Engineer: The target is an ASCH domain-containing protein from Schleiferilactobacillus: MQEWQLHLYQDQFDLLKAGTKTVEIRLRNSDIDKVQPMDIIHFVPAPEDGKHEVAAVVTDINTFDTFEQGLRHFPPTAVGSPAGTSVADMVQAMYKIYTPEQEAMKGVVFFTVNRIMSN

The starting nanobody, numbered sequentially along its chain, is: QVQLVETGGGLVQPGGSLKLSCAASGSISSFNVVGWYRQAPGKQRELVATMLNDGDIYSEDSVKGRFTISRDNAKNTVYLQMNSLKPEDTAVYYCNALDMRLGDKQYWGQGTQVTVSS

Computed backbone of the complex, before any changes:
Amino acid sequence: MQEWQLHLYQDQFDLLKAGTKTVEIRLRNSDIDKVQPMDIIHFVPAPEDGKHEVAAVVTDINTFDTFEQGLRHFPPTAVGSPAGTSVADMVQAMYKIYTPEQEAMKGVVFFTVNRIMSN
Amino acid sequence: QVQLVETGGGLVQPGGSLKLSCAASGSISSFNVVGWYRQAPGKQRELVATMLNDGDIYSEDSVKGRFTISRDNAKNTVYLQMNSLKPEDTAVYYCNALDMRLGDKQYWGQGTQVTVSS
């Protein structure tokens, strides 16, 4: 078991804290690929306020070549999008953070997590 | 491995102004969040101002209207314009950058001292 820290934009952090968001999406790289099931991720808001975090256990890890492929496997609310959001709209939201070139070169990873603090 | 170096600190009288600079050794346009924190003696480090890569700005209430964050991507430099300085602004000011796209890497500068005193 290892422990990691990842930042979330405030709206995504709030959804994770509430238990609505259970899946976090990242580009793959050599550091992120070290995360394993049963590891703990300490999520903190970006920017950091030094006051808040939510710890979560990694329960599943899924990799895909594209965000579109991965987003088809999860309900929008699980990945932090409003219910009924289309896959196309979610992909466009991901492209505000990442580029299609990065996606093509690296692939993506979806972490399913279970919030540790009080169920 | 990005290095951040702050400059522009110093001694200034109440009501004065300073402009802090943070030079990055790499492209700042690739960071999701850039910003300034400060730490006064005996206190925890606190957020002062940040800018997201889409240009959205956040400033702490105690500095809102007095401090302005900006950046120059061509010079890989982040700025903090500090006006109407007060003794409670006395602190070490740190530049911070966060790259959420490359495995969540965070970088800190070494800090620059700002002292507001008559």

Analyst: Every structure and binding outcome here is a computed prediction, not a measurement.

Engineer: What happens on changing the binder's valine 33 to serine?

Analyst: Predicted affinity is essentially unchanged, so the starting design remains the reference. Val33, in CDR1, only grazes the target's Ala46 and Pro47, which may leave little to lose. The serine's contacts are uncertain.

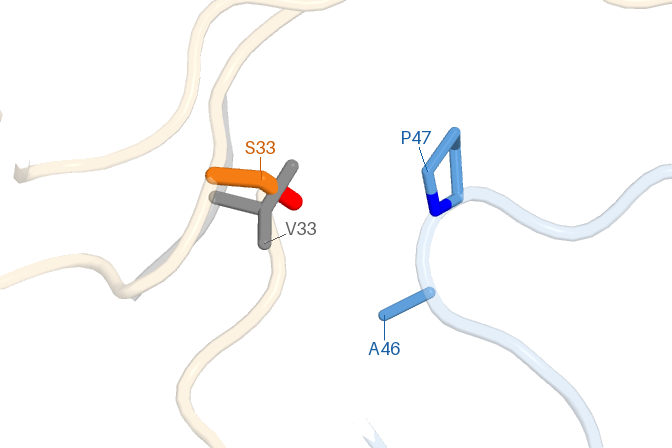
Valine 33 to serine beside the target's Ala46 and Pro47, with the old side chain gray, the new one orange and target residues blue. Each close-up shows one of several predicted models, with close polar atoms joined by dashes; the description keeps to bonds found in a majority of the models.

Engineer: And leucine 98 to serine, in CDR3?

Analyst: That mutant is expected to be a weaker binder. Leu98 rests against the target's His7. The mutant cannot be placed reliably, but a small polar side chain probably covers that ring less well.

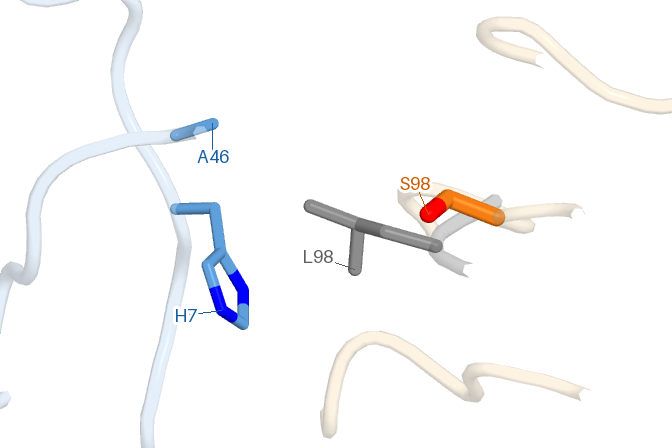
Leucine 98 to serine, with the target's His7 and Ala46.

Engineer: What about leucine 98 to glutamine?

Analyst: Predicted affinity falls again. Glutamine's contacts are unresolved, but it is much nearer leucine in size, which suggests that the target's His7 favors a nonpolar partner as well as bulk.

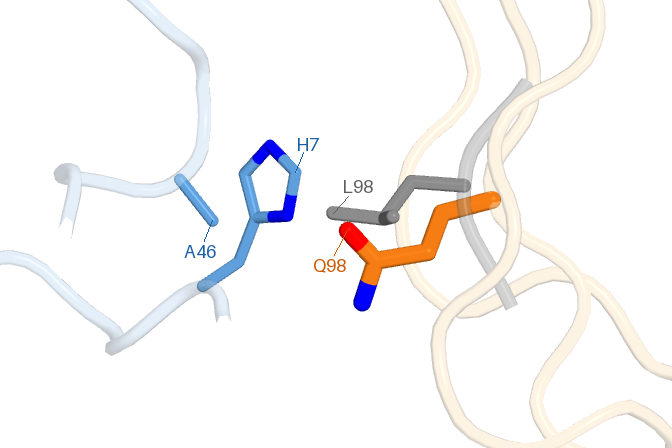
Leucine 98 to glutamine, overlaid on the reference pose, with the target's His7 and Ala46.

Engineer: How does leucine 52 to methionine fare?

Analyst: Predicted affinity holds about level, and the reference stays. Leu52, in CDR2, just brushes the target's Tyr9. Methionine's position is unclear, though trading hydrophobic residues at so marginal a contact plausibly matters little.

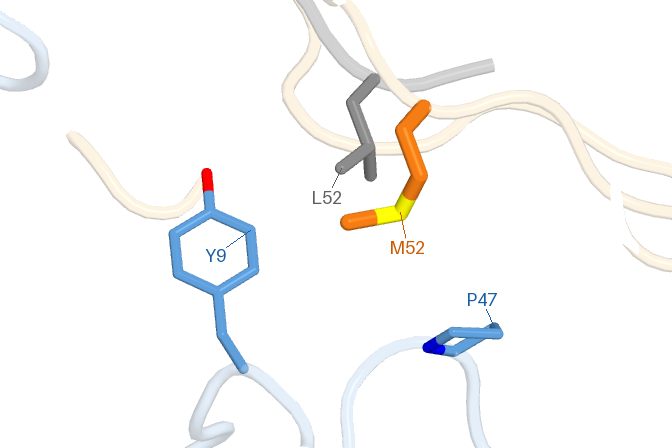
Leucine 52 to methionine, with the target's Tyr9 and Pro47.

Engineer: What does aspartate 104 to methionine do?

Analyst: It is expected to make a weaker binder. Asp104, in CDR3, lies against the target's strand at Leu6 and His7, hydrogen bonding to the backbone there and to the His7 side chain. No dependable pose emerges for the mutant, but methionine has no carboxylate to reproduce those bonds.

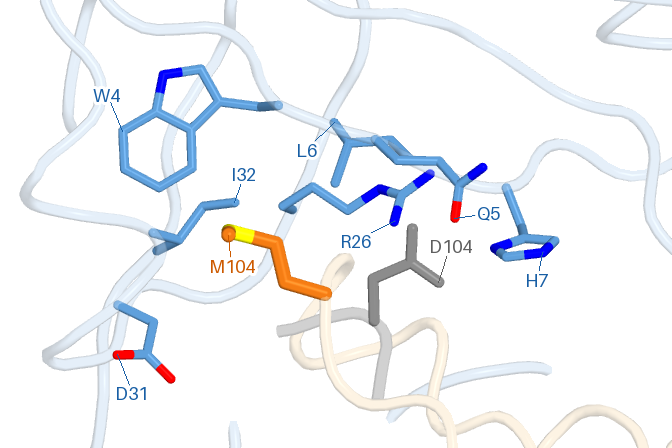
Aspartate 104 to methionine, with target residues including Leu6, His7 and Arg26.

Engineer: And methionine 100 to threonine?

Analyst: Predicted affinity falls. Met100, also in CDR3, stretches across the target's His7, Leu8 and Tyr9. Threonine's placement is uncertain, but its short, branched side chain seems unlikely to follow that surface as flexible methionine does.

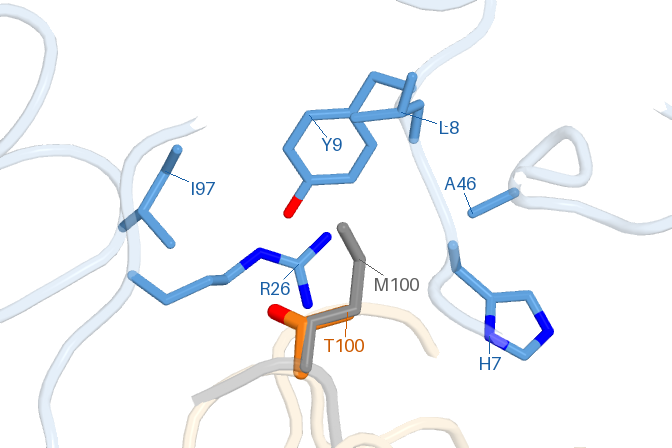
Methionine 100 to threonine, with target residues including His7, Leu8 and Tyr9.

Engineer: Suppose we combine asparagine 32 to methionine, methionine 100 to tryptophan and glutamine 106 to histidine?

Analyst: The combination is expected to be a weaker binder. In the reference, Asn32 of CDR1 hydrogen bonds to the target's Tyr9, while Gln106 of CDR3 skims the target's His7 and Glu48. Methionine may forfeit that bond, and rigid tryptophan may fit Met100's site poorly. The new contacts are unknown, and no single mutation can be blamed.

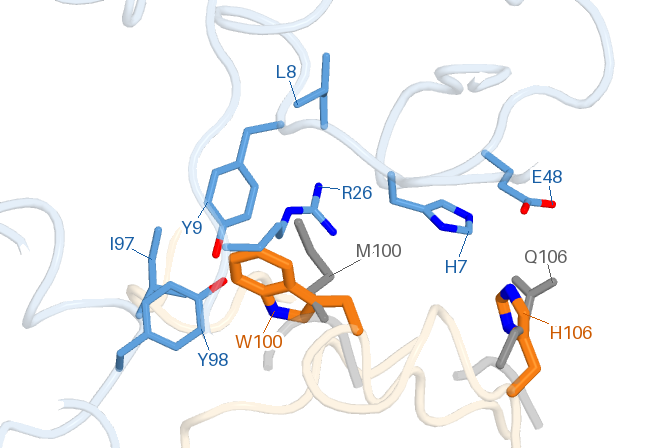
Methionine 100 to tryptophan and glutamine 106 to histidine, with target residues including His7, Leu8, Tyr9 and Glu48.

Engineer: What about glutamine 106 to phenylalanine alone?

Analyst: Predicted affinity falls. Gln106's faint contacts hardly explain that, and the mutant's pose is unsettled. Possibly a flexible polar side chain suits the space near the target's Glu48 better than a ring.

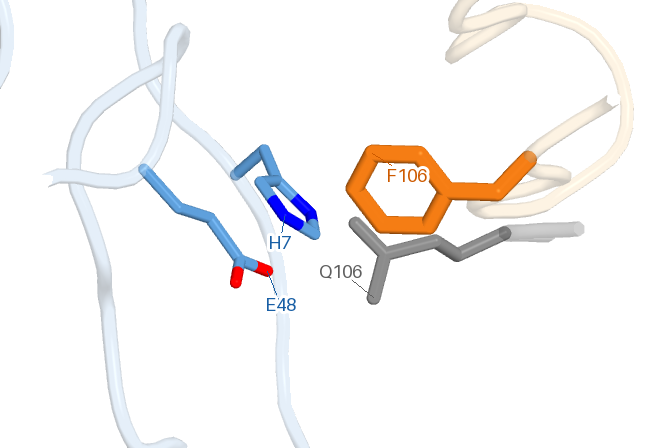
Glutamine 106 to phenylalanine, with the target's His7 and Glu48.

Engineer: How about aspartate 104 to threonine?

Analyst: This mutant is expected to be a weaker binder. Its contacts cannot be assigned, but a hydroxyl apparently cannot replace the carboxylate against the target's Leu6 and His7. Polarity alone seems insufficient.

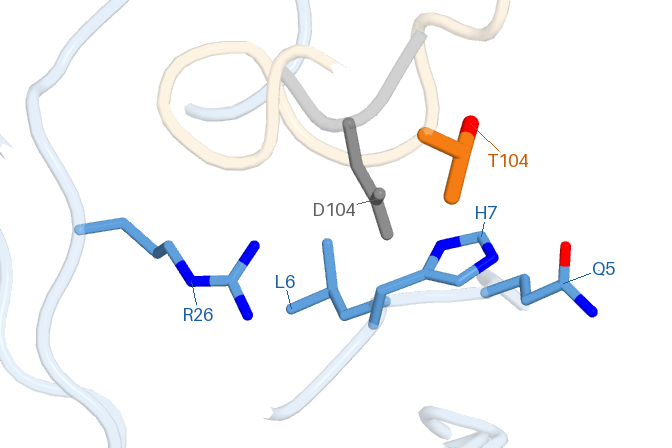
Aspartate 104 to threonine, with the target's Gln5, Leu6, His7 and Arg26.

Engineer: And leucine 98 to threonine?

Analyst: Predicted affinity falls, as with serine and glutamine. There is no trustworthy pose, but together these substitutions suggest that leucine's nonpolar bulk is what suits the target's His7.

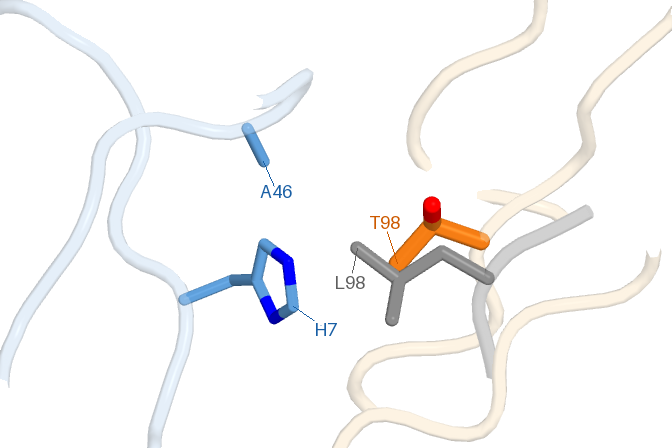
Leucine 98 to threonine, with the target's His7 and Ala46.

Engineer: What comes of leucine 52 to tyrosine, leucine 102 to tyrosine and aspartate 104 to tryptophan together?

Analyst: A weaker binder is expected. Both leucines are peripheral, with Leu102 of CDR3 only glancing off the target's Asn29 and Lys106. Losing Asp104's hydrogen bonds is a plausible cause, given the single mutants, but the aromatic rings cannot be located reliably and their effects are inseparable.

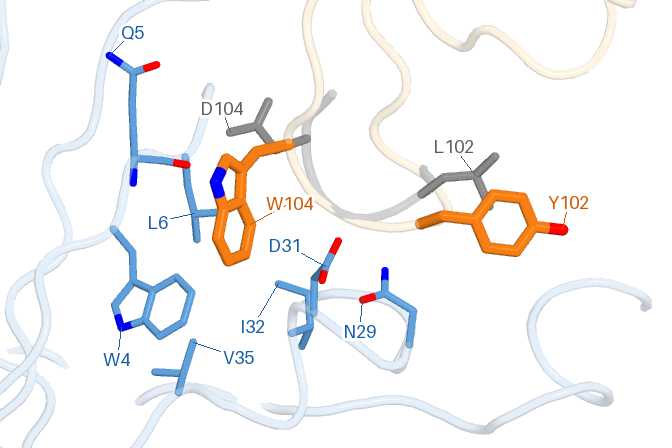
Aspartate 104 to tryptophan and leucine 102 to tyrosine, with target residues including Leu6, Asn29 and Asp31.

Engineer: And asparagine 32 to arginine, threonine 50 to arginine and aspartate 104 to glutamate?

Analyst: Predicted affinity falls. Thr50, in CDR2, sits against the target's Pro47, and arginines could crowd both that contact and Asn32's bond to the target's Tyr9. Glutamate keeps Asp104's charge but may overreach its partners. With simultaneous mutations and no clear pose, these remain guesses.

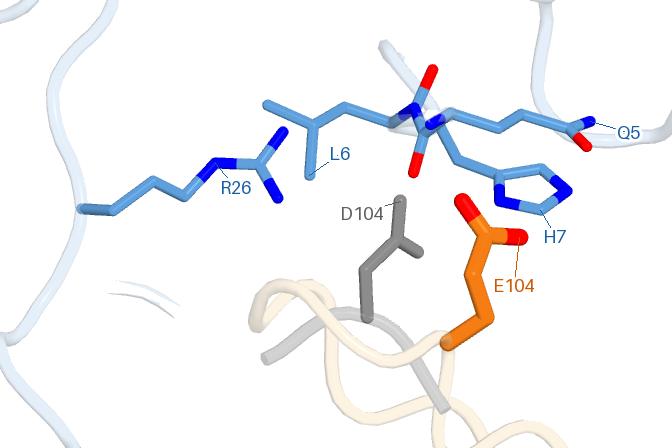
Aspartate 104 to glutamate, with the target's Gln5, Leu6, His7 and Arg26.

Engineer: What does arginine 101 to lysine do?

Analyst: Predicted affinity rises, and this mutant becomes the reference. Arg101, in CDR3, leans on the target's Ile97 and Tyr98, whereas lysine contacts only Tyr98. That does not explain the gain, though the slimmer side chain may let the loop settle better. In this model, the binder's Asp104 also forms a salt bridge with the target's Arg26.

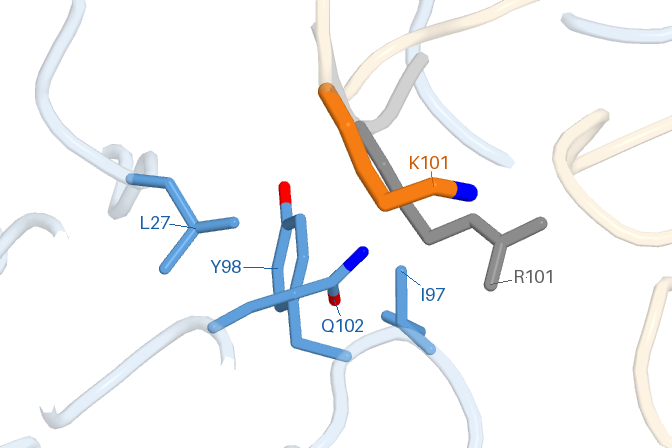
Arginine 101 to lysine, with the target's Leu27, Ile97, Tyr98 and Gln102.

Engineer: Keeping Lys101, what about leucine 98 to valine, glycine 103 to alanine and aspartate 104 to threonine?

Analyst: That mutant is expected to be a much weaker binder, with no reliable pose. Threonine removes the charge that pairs with the target's Arg26, and shorter valine may cover less of the target's His7. Gly103 scarcely reaches the target's Asn29, but alanine could restrict the loop. Only the threonine has a known cost on its own.

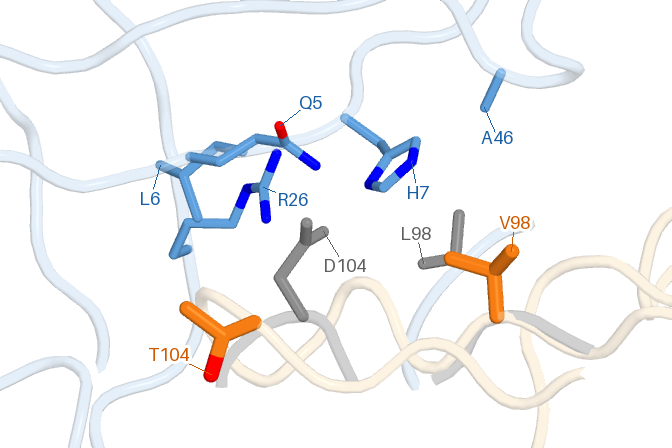
Aspartate 104 to threonine and leucine 98 to valine, overlaid on the reference pose, with target residues including Leu6, His7 and Arg26.

Engineer: And tyrosine 58 to isoleucine?

Analyst: It is expected to be a stronger binder and takes over as the reference, retaining Lys101. Tyr58, in CDR2, has no consistent contact with the target, while isoleucine nestles against the target's Pro47. A compact aliphatic side chain probably complements proline's nonpolar ring.

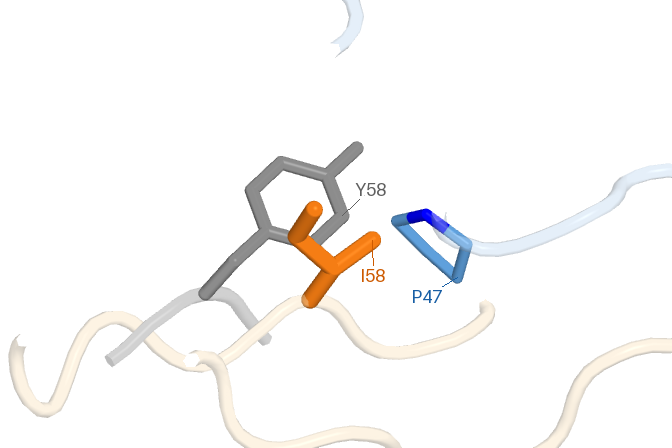
Tyrosine 58 to isoleucine, with the target's Pro47.

Engineer: What about adding asparagine 32 to aspartate, asparagine 53 to serine and leucine 102 to asparagine?

Analyst: Predicted affinity rises, so all three carry forward. Asp32 preserves Asn32's hydrogen bond and packing with the target's Tyr9. Position 53, in CDR2, makes no lasting target contact either way. Asn102 replaces leucine's marginal contacts with a hydrogen bond to the target's Gln102, and the binder's Leu98 now also meets the target's Ala46. These additions may help, but no mutation can be credited individually.

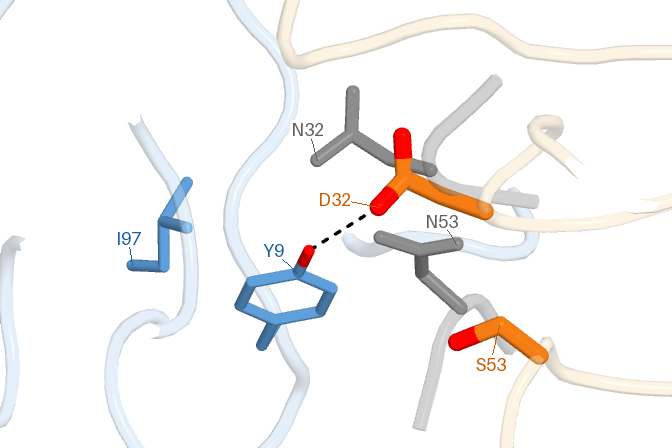
Asparagine 32 to aspartate and asparagine 53 to serine, with the target's Tyr9 and Ile97.

Engineer: Which design is best overall?

Analyst: This last reference, carrying Asp32, Ser53, Ile58, Lys101 and Asn102. It is expected to be a much stronger binder than the start, although confidence in its interface is only moderate.

Its sequence is: QVQLVETGGGLVQPGGSLKLSCAASGSISSFDVVGWYRQAPGKQRELVATMLSDGDIISEDSVKGRFTISRDNAKNTVYLQMNSLKPEDTAVYYCNALDMKNGDKQYWGQGTQVTVSS

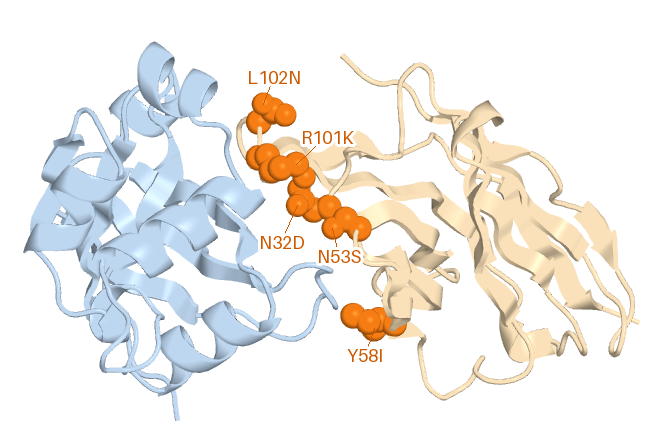
The final complex, with the target pale blue, the binder pale orange and side chains that differ from the start as orange spheres.

Engineer: So what does this target want from a binder?

Analyst: The predictions favor a CDR3 fitted to the target's stretch from Leu6 to Tyr9. That means nonpolar Leu98, flexible Met100, and Asp104, whose short acidic side chain engages the target's His7 and Arg26.

The target's Pro47 favors compact, largely nonpolar neighbors, supplied by the binder's Val33, Leu47, Thr50 and Ile58. Lysine is preferred to arginine at binder position 101, which lies against the target's Ile97 in the final model. Hydrogen bonds complete the interface, from the binder's Asp32 to the target's Tyr9, Asn102 to the target's Gln102, and Tyr37 and Gln106 to the target's Glu48.

Binder positions 33 and 52 each tolerate the single substitution tried. The predictions argue against polar residues at 98, threonine at 100, phenylalanine at 106 and giving up the aspartate at 104.